A glutamate on a helix of the target, a 2-haloalkanoic acid dehalogenase from Paenibacillus, lay amid the polar and aromatic side chains of a 112-residue nanobody. The structures here were modelled, and every effect on binding should be read as a prediction drawn from them.

Target sequence, possibly a single domain of the enzyme: MLIDQAKEVVTVLRKKYKTGLITNGKTNIQYGKIDQIGMRNDFDIIIVSEEAGVKKPDPSIFEMACTALDVRSEECIYIGDHPMNDIEGAFRAGMETIWMQANQPWQDGLTAKPLHTIDQLSKLKELL

Starting nanobody: EVQLVESGGGLVQAGGSLRLSCVASGITISKFLMAWYRQPPGNERDWVATIYEDLTAYADSVKGRFTVSRDNAKNTLYLQMNSLEPEDTATYYCWDNLNRIWGQGTLVTVSS

Computed backbone of the complex, before any changes:
């Protein structure tokens, strides 16, 4: 159950890490999805691109998250499934990355080098 | 205790102007993404404008008419609303993204 796995993983990781969520989309839609899965309070920061005025892969949105959490980008690991918006975007912003393989194939020409590639979120508990 | 209190709403004729204020207590607004939202009667809250450091952003429906700003010494967020239209009628809320706090809201009614 992907939803249950995500909440469980974030709950465990929050014990050791500051946590954030960055999502592209319209504010009402994205917050609605987060509320529907019950994870609104599981993140220290939530950034929705419409509300932020910038979107992934623009480095500004990743820098905004770092500022809100009071960390440097080099201290961050970004987990995402979109090779360009998530992984290349976060990598270019100075973060380490973990690529969650889903329906998006890796694109040619990207420069990011993920620390790990995973197919299940639960693997994060072992890697981090 | 963190609180956000909006003021400045009221009845205004189309074409008019209002300035809304949001006074914060328990937090320092200059450190956070702050936003204005509005809820038209019978509808969902819609994003209106954002301010974060030097960045400002606006919904398409208000660009060129509304300006968000803040006065850090007064710990106050502002929304200057010009060229008001009946479609701007709504309860306006300020929003602190980091602490997830809404204000109580201030009603703006724009008559034709």
């Amino acid at each position: 159950m992907l939803i249950d796995q995500a909440k469980e993983v974030v709950t465990v990781l929050r014990k050791k890490y500051k946590t954030g969520l960055i999502t592209n989309g319209k504010t009402n839609i994205q917050y609605g999805k987060i509320d529907q899965i019950g994870m609104r309070n599981d993140f220290d920061i939530i950034i929705v691109s419409e509300e932020a005025g910038v979107k992934k892969p623009d480095p500004s949105i990743f820098e905004m998250a770092c500022t809100a959490l009071d960390v440097r980008s080099e201290e961050c690991i970004y987990i995402g499934d979109h090779p360009m918006n998530d992984i290349e975007g976060a990598f270019r912003a100075g973060m380490e990355t973990i690529w969650m393989q889903a329906n998006q194939p890796w694109q040619d020409g990207l420069t990011a080098k993920p620390l790990h590639t995973i197919d299940q979120l639960s693997k994060l508990k072992e890697l981090l | 205790e963190v609180q956000l209190v909006e003021s400045g709403g009221g009845l205004v004729q189309a074409g008019g102007s209002l300035r809304l204020s949001c006074v914060a207590s328990g937090i320092t607004i200059s450190k956070f993404l702050m936003a204005w939202y509005r809820q038209p009667p019978g509808n969902e809250r819609d994003w209106v404008a954002t301010i974060y450091e030097d960045l400002t952003a606006y919904a398409d429906s208000v660009k060129g008419r509304f300006t968000v700003s803040r006065d850090n010494a007064k710990n106050t967020l502002y929304l200057q609303m010009n060229s008001l239209e009946p479609e701007d009628t709504a309860t306006y809320y300020c929003w602190d993204n980091l602490n997830r706090i809404w204000g109580q809201g201030t009603l703006v009614t724009v008559s034709s």

Numbering runs sequentially along each chain, without an antibody scheme. The glutamate, target E51, formed hydrogen bonds with binder Y37, T50, W95 and N97, while binder L33 and W47 rested against it. To one side, binder Y52 lay on target M64 and T67, and elsewhere binder R100 reached the target backbone at R40 and F43. In each round, a script mutated the parent sequence, the best design so far, and the variant was compared with that parent.

Following I29L and K31R, the binder was predicted to hold the target more tightly. Neither CDR1 position made lasting contact before or after, so the interface offered no explanation. Both mutations were conservative and may have subtly adjusted the loop. They passed into the parent sequence together.

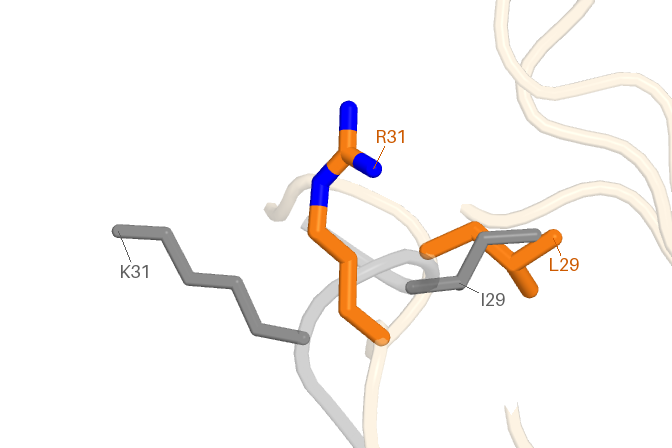
I29L and K31R, with no target residue near enough to draw; in close-ups, old side chains are gray, new ones orange and target residues blue. Each close-up shows one of several predicted models, with close polar atoms joined by dashes; the description keeps to bonds found in a majority of the models.

The next round brought T28K and R100Q, which made little difference to predicted binding. Position 28 in CDR1 stayed clear of the target. In CDR3, the arginine's hydrogen bonds to the backbone of target R40 and F43 gave way to a glutamine hydrogen bond with R40, apparently a fair exchange. The parent stood.

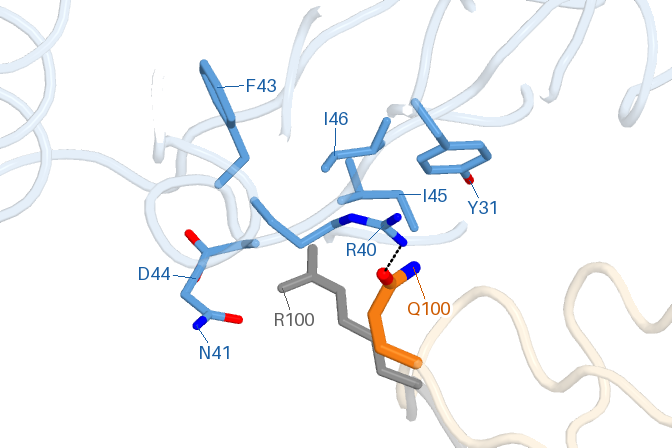
R100Q beside target R40, F43 and I46.

When F32Q and Y52F were applied, computed binding fell steeply, and the variant could not be placed reliably on the target. In CDR1, F32 had covered a hydrophobic patch of target I45, I47, M64 and A68, a poor setting for a polar amide. In CDR2, Y52F kept the ring that lay on M64 but removed its hydroxyl. Either could have been responsible, and both were dropped.

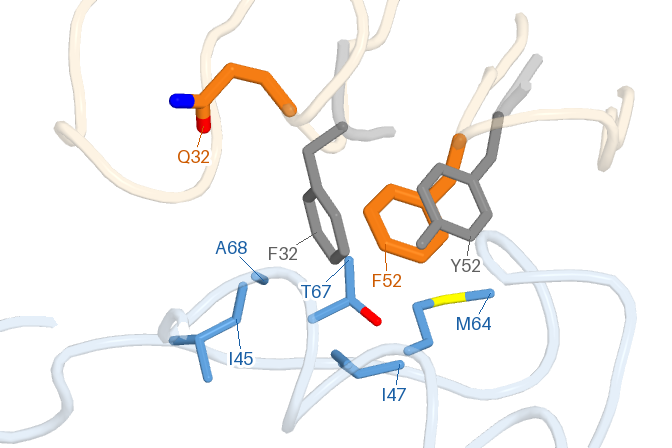
F32Q and Y52F near target I45, I47, M64 and A68.

The model indicated that A35K and W95D severely weakened the interface, leaving no dependable binding geometry. Binder A35 had only grazed target E51, while W95 had given it a hydrogen bond. Aspartate would replace that donor with a like charge. Lysine might complement the glutamate, but it probably needed far more room than alanine. Neither was kept.

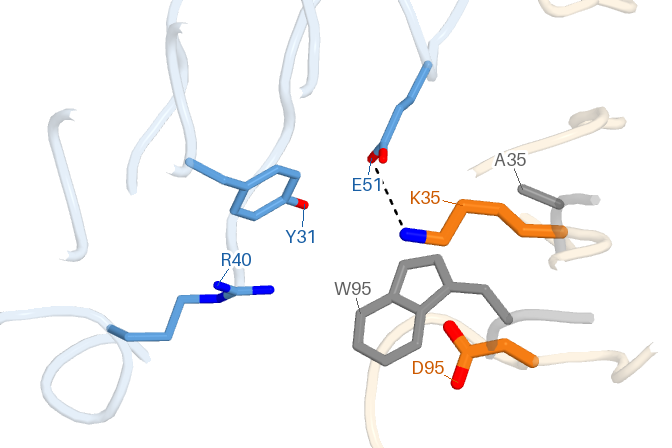
A35K and W95D with target Y31, R40 and E51.

The affinity of the L33K, A57G and L98H variant was predicted to sink far below the parent's, and its placement became uncertain. Binder L33 had nestled against target E51 and A52, whereas A57 had just brushed target G53, and L98 target I45 and A68. Burying a charge at position 33 was a plausible cost, though the other mutations could have contributed. The set was discarded.

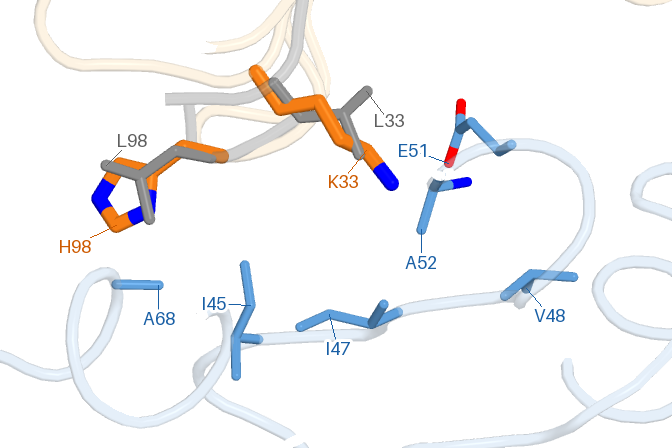
L33K and L98H, laid onto the earlier design's pose, near target I45, E51, A52 and A68.

Following L33F and Y52A, the binder was expected to bind far less tightly, and no convincing complex emerged. A rigid ring may have crowded the space that leucine filled beside target E51 and A52, while alanine would have uncovered much of target M64. The parent sequence was retained.

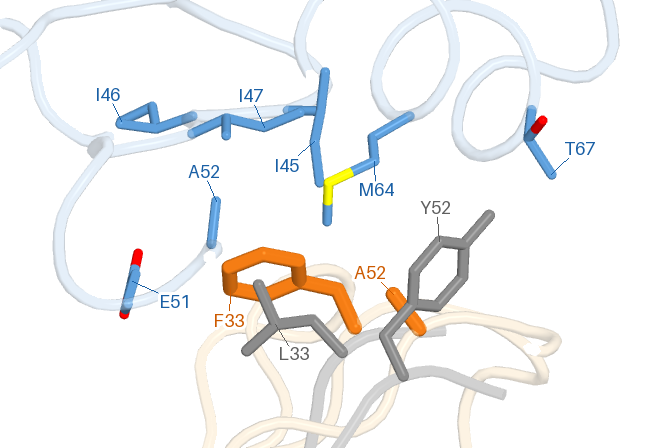
L33F and Y52A with target E51, A52, M64 and T67.

Y52F returned, now with A57G, and the pair badly hurt predicted binding, leaving the nanobody's orientation unresolved. Alanine 57 had offered only a glancing contact with target G53, although glycine could have loosened CDR2. Suspicion also fell on the tyrosine hydroxyl, but packing on target M64 did not explain a need for it. Both mutations were set aside.

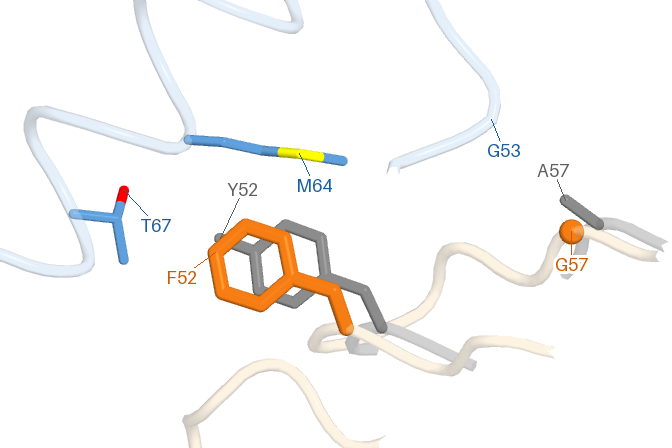
Y52F and A57G near target G53, M64 and T67.

When L55W and A57T were applied, computed binding stayed about level. Leucine 55 had skimmed target M64, and the larger tryptophan found no lasting partner. Threonine 57 settled against target G53 more fully than alanine had. This edge of CDR2 seemed to accept extra bulk without profiting from it, and the parent was unchanged.

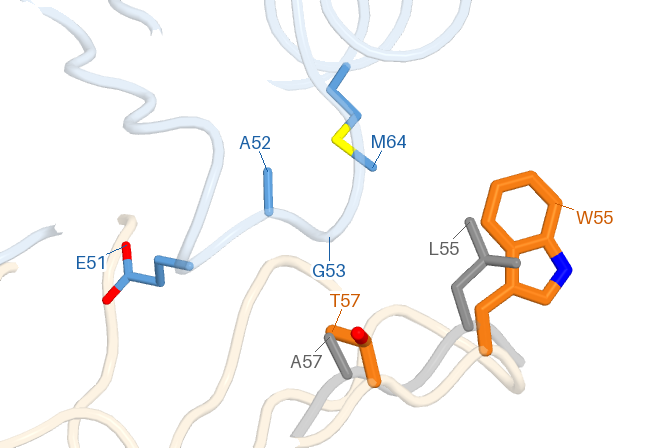
L55W and A57T beside target A52, G53 and M64.

According to the model, L33M with Y52F greatly weakened the interface, and no trustworthy arrangement remained. Methionine preserved the hydrophobic character of the leucine beside target E51 and A52, and phenylalanine preserved the ring over target M64. That such mild changes cost so much pointed again toward their recurring member, Y52F. The pair was not adopted.

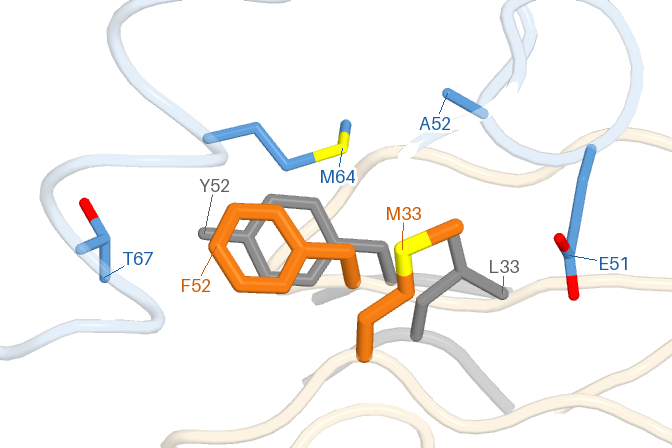
L33M and Y52F with target E51, A52, M64 and T67.

The affinity of the L33M, N99R and R100Q variant was predicted to rise above the parent's. Where leucine had touched target E51 and A52, the flexible methionine lay against A52 and M64, reaching into the hydrophobic patch. Position 99 in CDR3 had no regular partner in either form, Q100 again traded the arginine's backbone bonds for a hydrogen bond to target R40, and binder W47 gained contact with target T27.

Better packing by methionine was a reasonable explanation, though it was not isolated. Its acceptance here also suggested that Y52F had caused the previous round's loss. All three mutations joined the parent sequence.

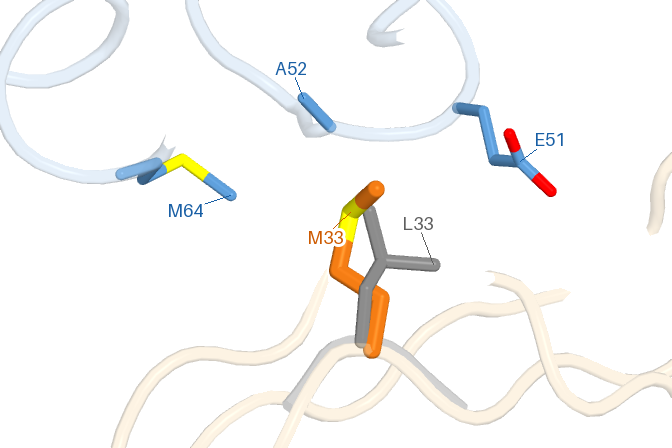
L33M among target E51, A52 and M64.

Following Y52F, L98M and Q100Y, the binder was predicted to bind much more weakly, with no well-defined position on the target. Leucine 98 had lightly touched target D44, I45 and A68, and tyrosine at 100 may have disturbed the hydrogen bond to target R40. With Y52F present, however, little could be inferred about either CDR3 mutation. None was carried forward.

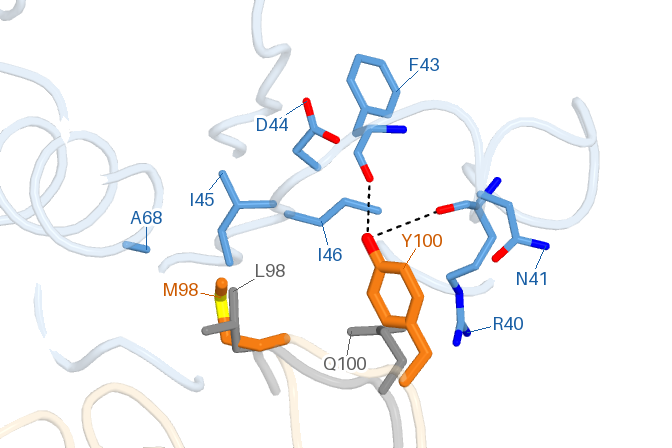
L98M and Q100Y near target R40, D44, I45 and A68.

Next came T50N and N97W, which sharply reduced predicted binding and left the complex ill defined. In CDR2, T50 had rested on target E51 and bonded to its backbone. In CDR3, N97 had linked target Y31, E51 and the backbone of I46 through hydrogen bonds. A small amide can both donate and accept, a role that a bulky indole was unlikely to fill, and asparagine at 50 may have fitted less snugly than threonine. The parent stood.

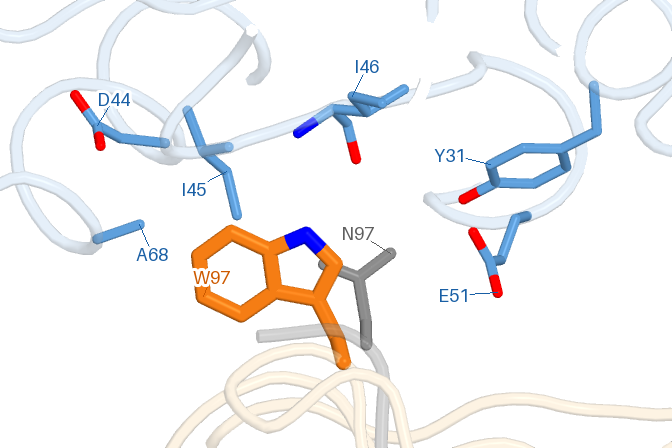
N97W, laid onto the earlier design's pose, among target Y31, I46 and E51.

When F32L, L98V and Q100E were applied, computed binding dropped heavily, and no binding mode could be trusted. Leucine offered less surface than phenylalanine to target I45, I47, M64 and A68, and valine shortened an already marginal contact at 98. Glutamate at 100 might have paired with target R40, but acidic D44 was also nearby. The causes could not be separated, and all three were dropped.

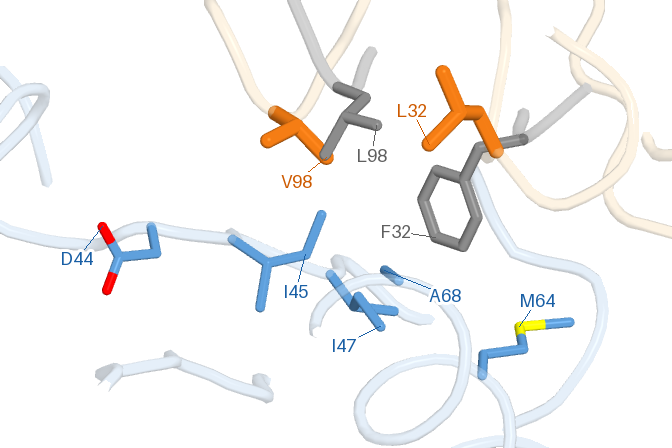
F32L and L98V against target I45, I47, M64 and A68.

The model showed F32Y and A35T weakening the interface drastically, again without a credible placement. Tyrosine kept the ring but brought a hydroxyl to the target's hydrophobic patch, while threonine added a branch close to target E51. An unsatisfied polar group or simple crowding could have accounted for the loss. Neither mutation was retained.

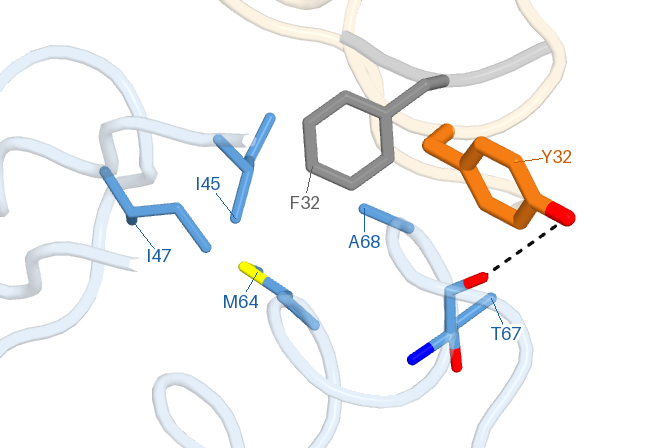
F32Y over target I45, I47, M64 and A68.

The affinity of the A57D and N97D variant was expected to fall well below the parent's, and its docking was uncertain. Aspartate at 97 had the shape of asparagine but could not donate hydrogen bonds to target E51 or the I46 backbone, and would probably repel the glutamate. A57D added another charge beside target G53, so the effect was not isolated. The parent sequence was kept.

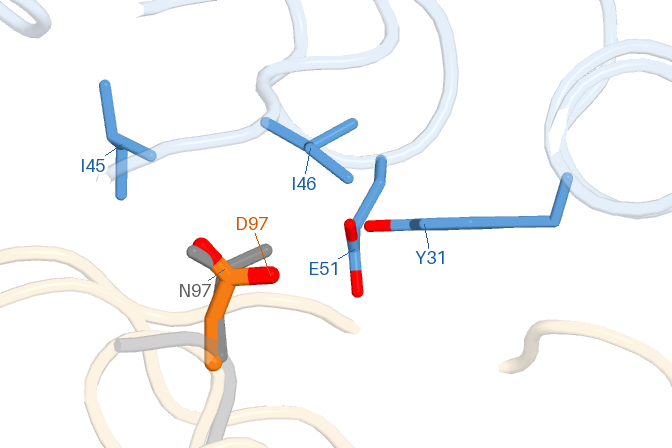
N97D, laid onto the earlier design's pose, with target Y31, I46 and E51.

Following L55K and T56G, the binder was predicted to bind more tightly. Neither CDR2 position held a persistent contact in parent or variant, and a backbone hydrogen bond between binder R45 and target N28 was lost, so the contacts did not account for the gain. Lysine may have suited an exposed position, or glycine may have eased the loop's turn. Both entered the parent sequence.

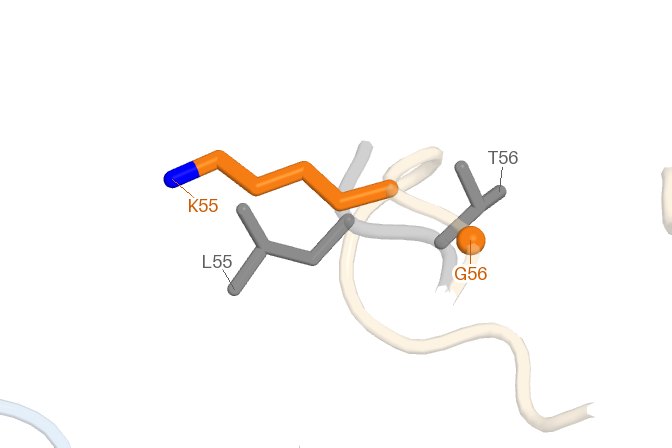
L55K and T56G, with no target residue close enough to be drawn.

Y52L and W95T followed, and they greatly harmed predicted binding, leaving no reliable model of the complex. Leucine removed the aromatic ring from target M64, and threonine was probably too short to replace the tryptophan's hydrogen bond to target E51. Both were discarded.

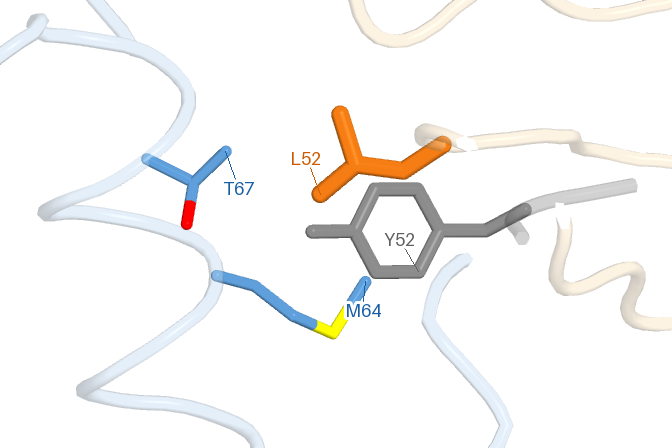
Y52L next to target M64 and T67.

The best design overall was the parent formed in round 16, carrying I29L, K31R, L33M, L55K, T56G, N99R and R100Q. It was predicted to bind far better than the starting nanobody, although its modelled interface was only moderately certain.

Final sequence: EVQLVESGGGLVQAGGSLRLSCVASGITLSRFMMAWYRQPPGNERDWVATIYEDKGAYADSVKGRFTVSRDNAKNTLYLQMNSLEPEDTATYYCWDNLRQIWGQGTLVTVSS

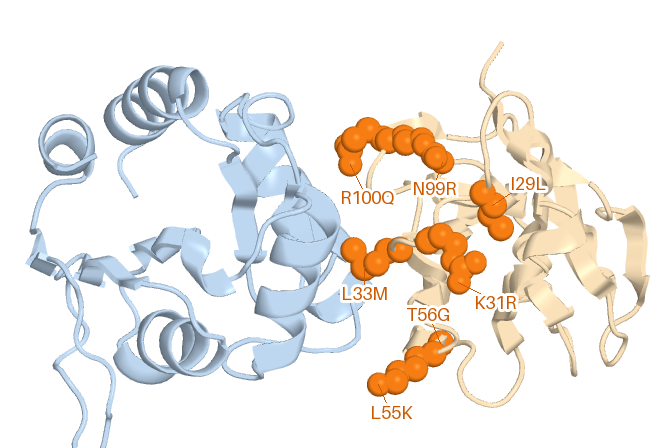
The final complex, with the target pale blue, the binder pale orange and side chains that differ from the start shown as orange spheres.

The predictions favored a binder that surrounded target E51 with neutral hydrogen-bonding groups. Binder Y37, W95 and N97 served this purpose, with T50 bonding to the glutamate's backbone and N97 also engaging target Y31 and the I46 backbone. In the framework, W47 covered target T27, E50 and E51, and D46 bonded to target N28. The neighboring hydrophobic surface was best matched by phenylalanine at binder position 32, over target I45, I47, M64 and A68; a flexible methionine at 33, against target I47, A52 and M64; and tyrosine at 52, on M64.

The predictions argued against acidic residues at binder positions 95 and 97, larger side chains at 35, and lysine or phenylalanine at 33. Every variant that replaced F32, T50, Y52, W95 or N97 fared far worse, even with Y52F, though each carried other mutations too. The modelled gains came with that core preserved and with changes around it, mostly at loop positions that made no lasting contact with the target.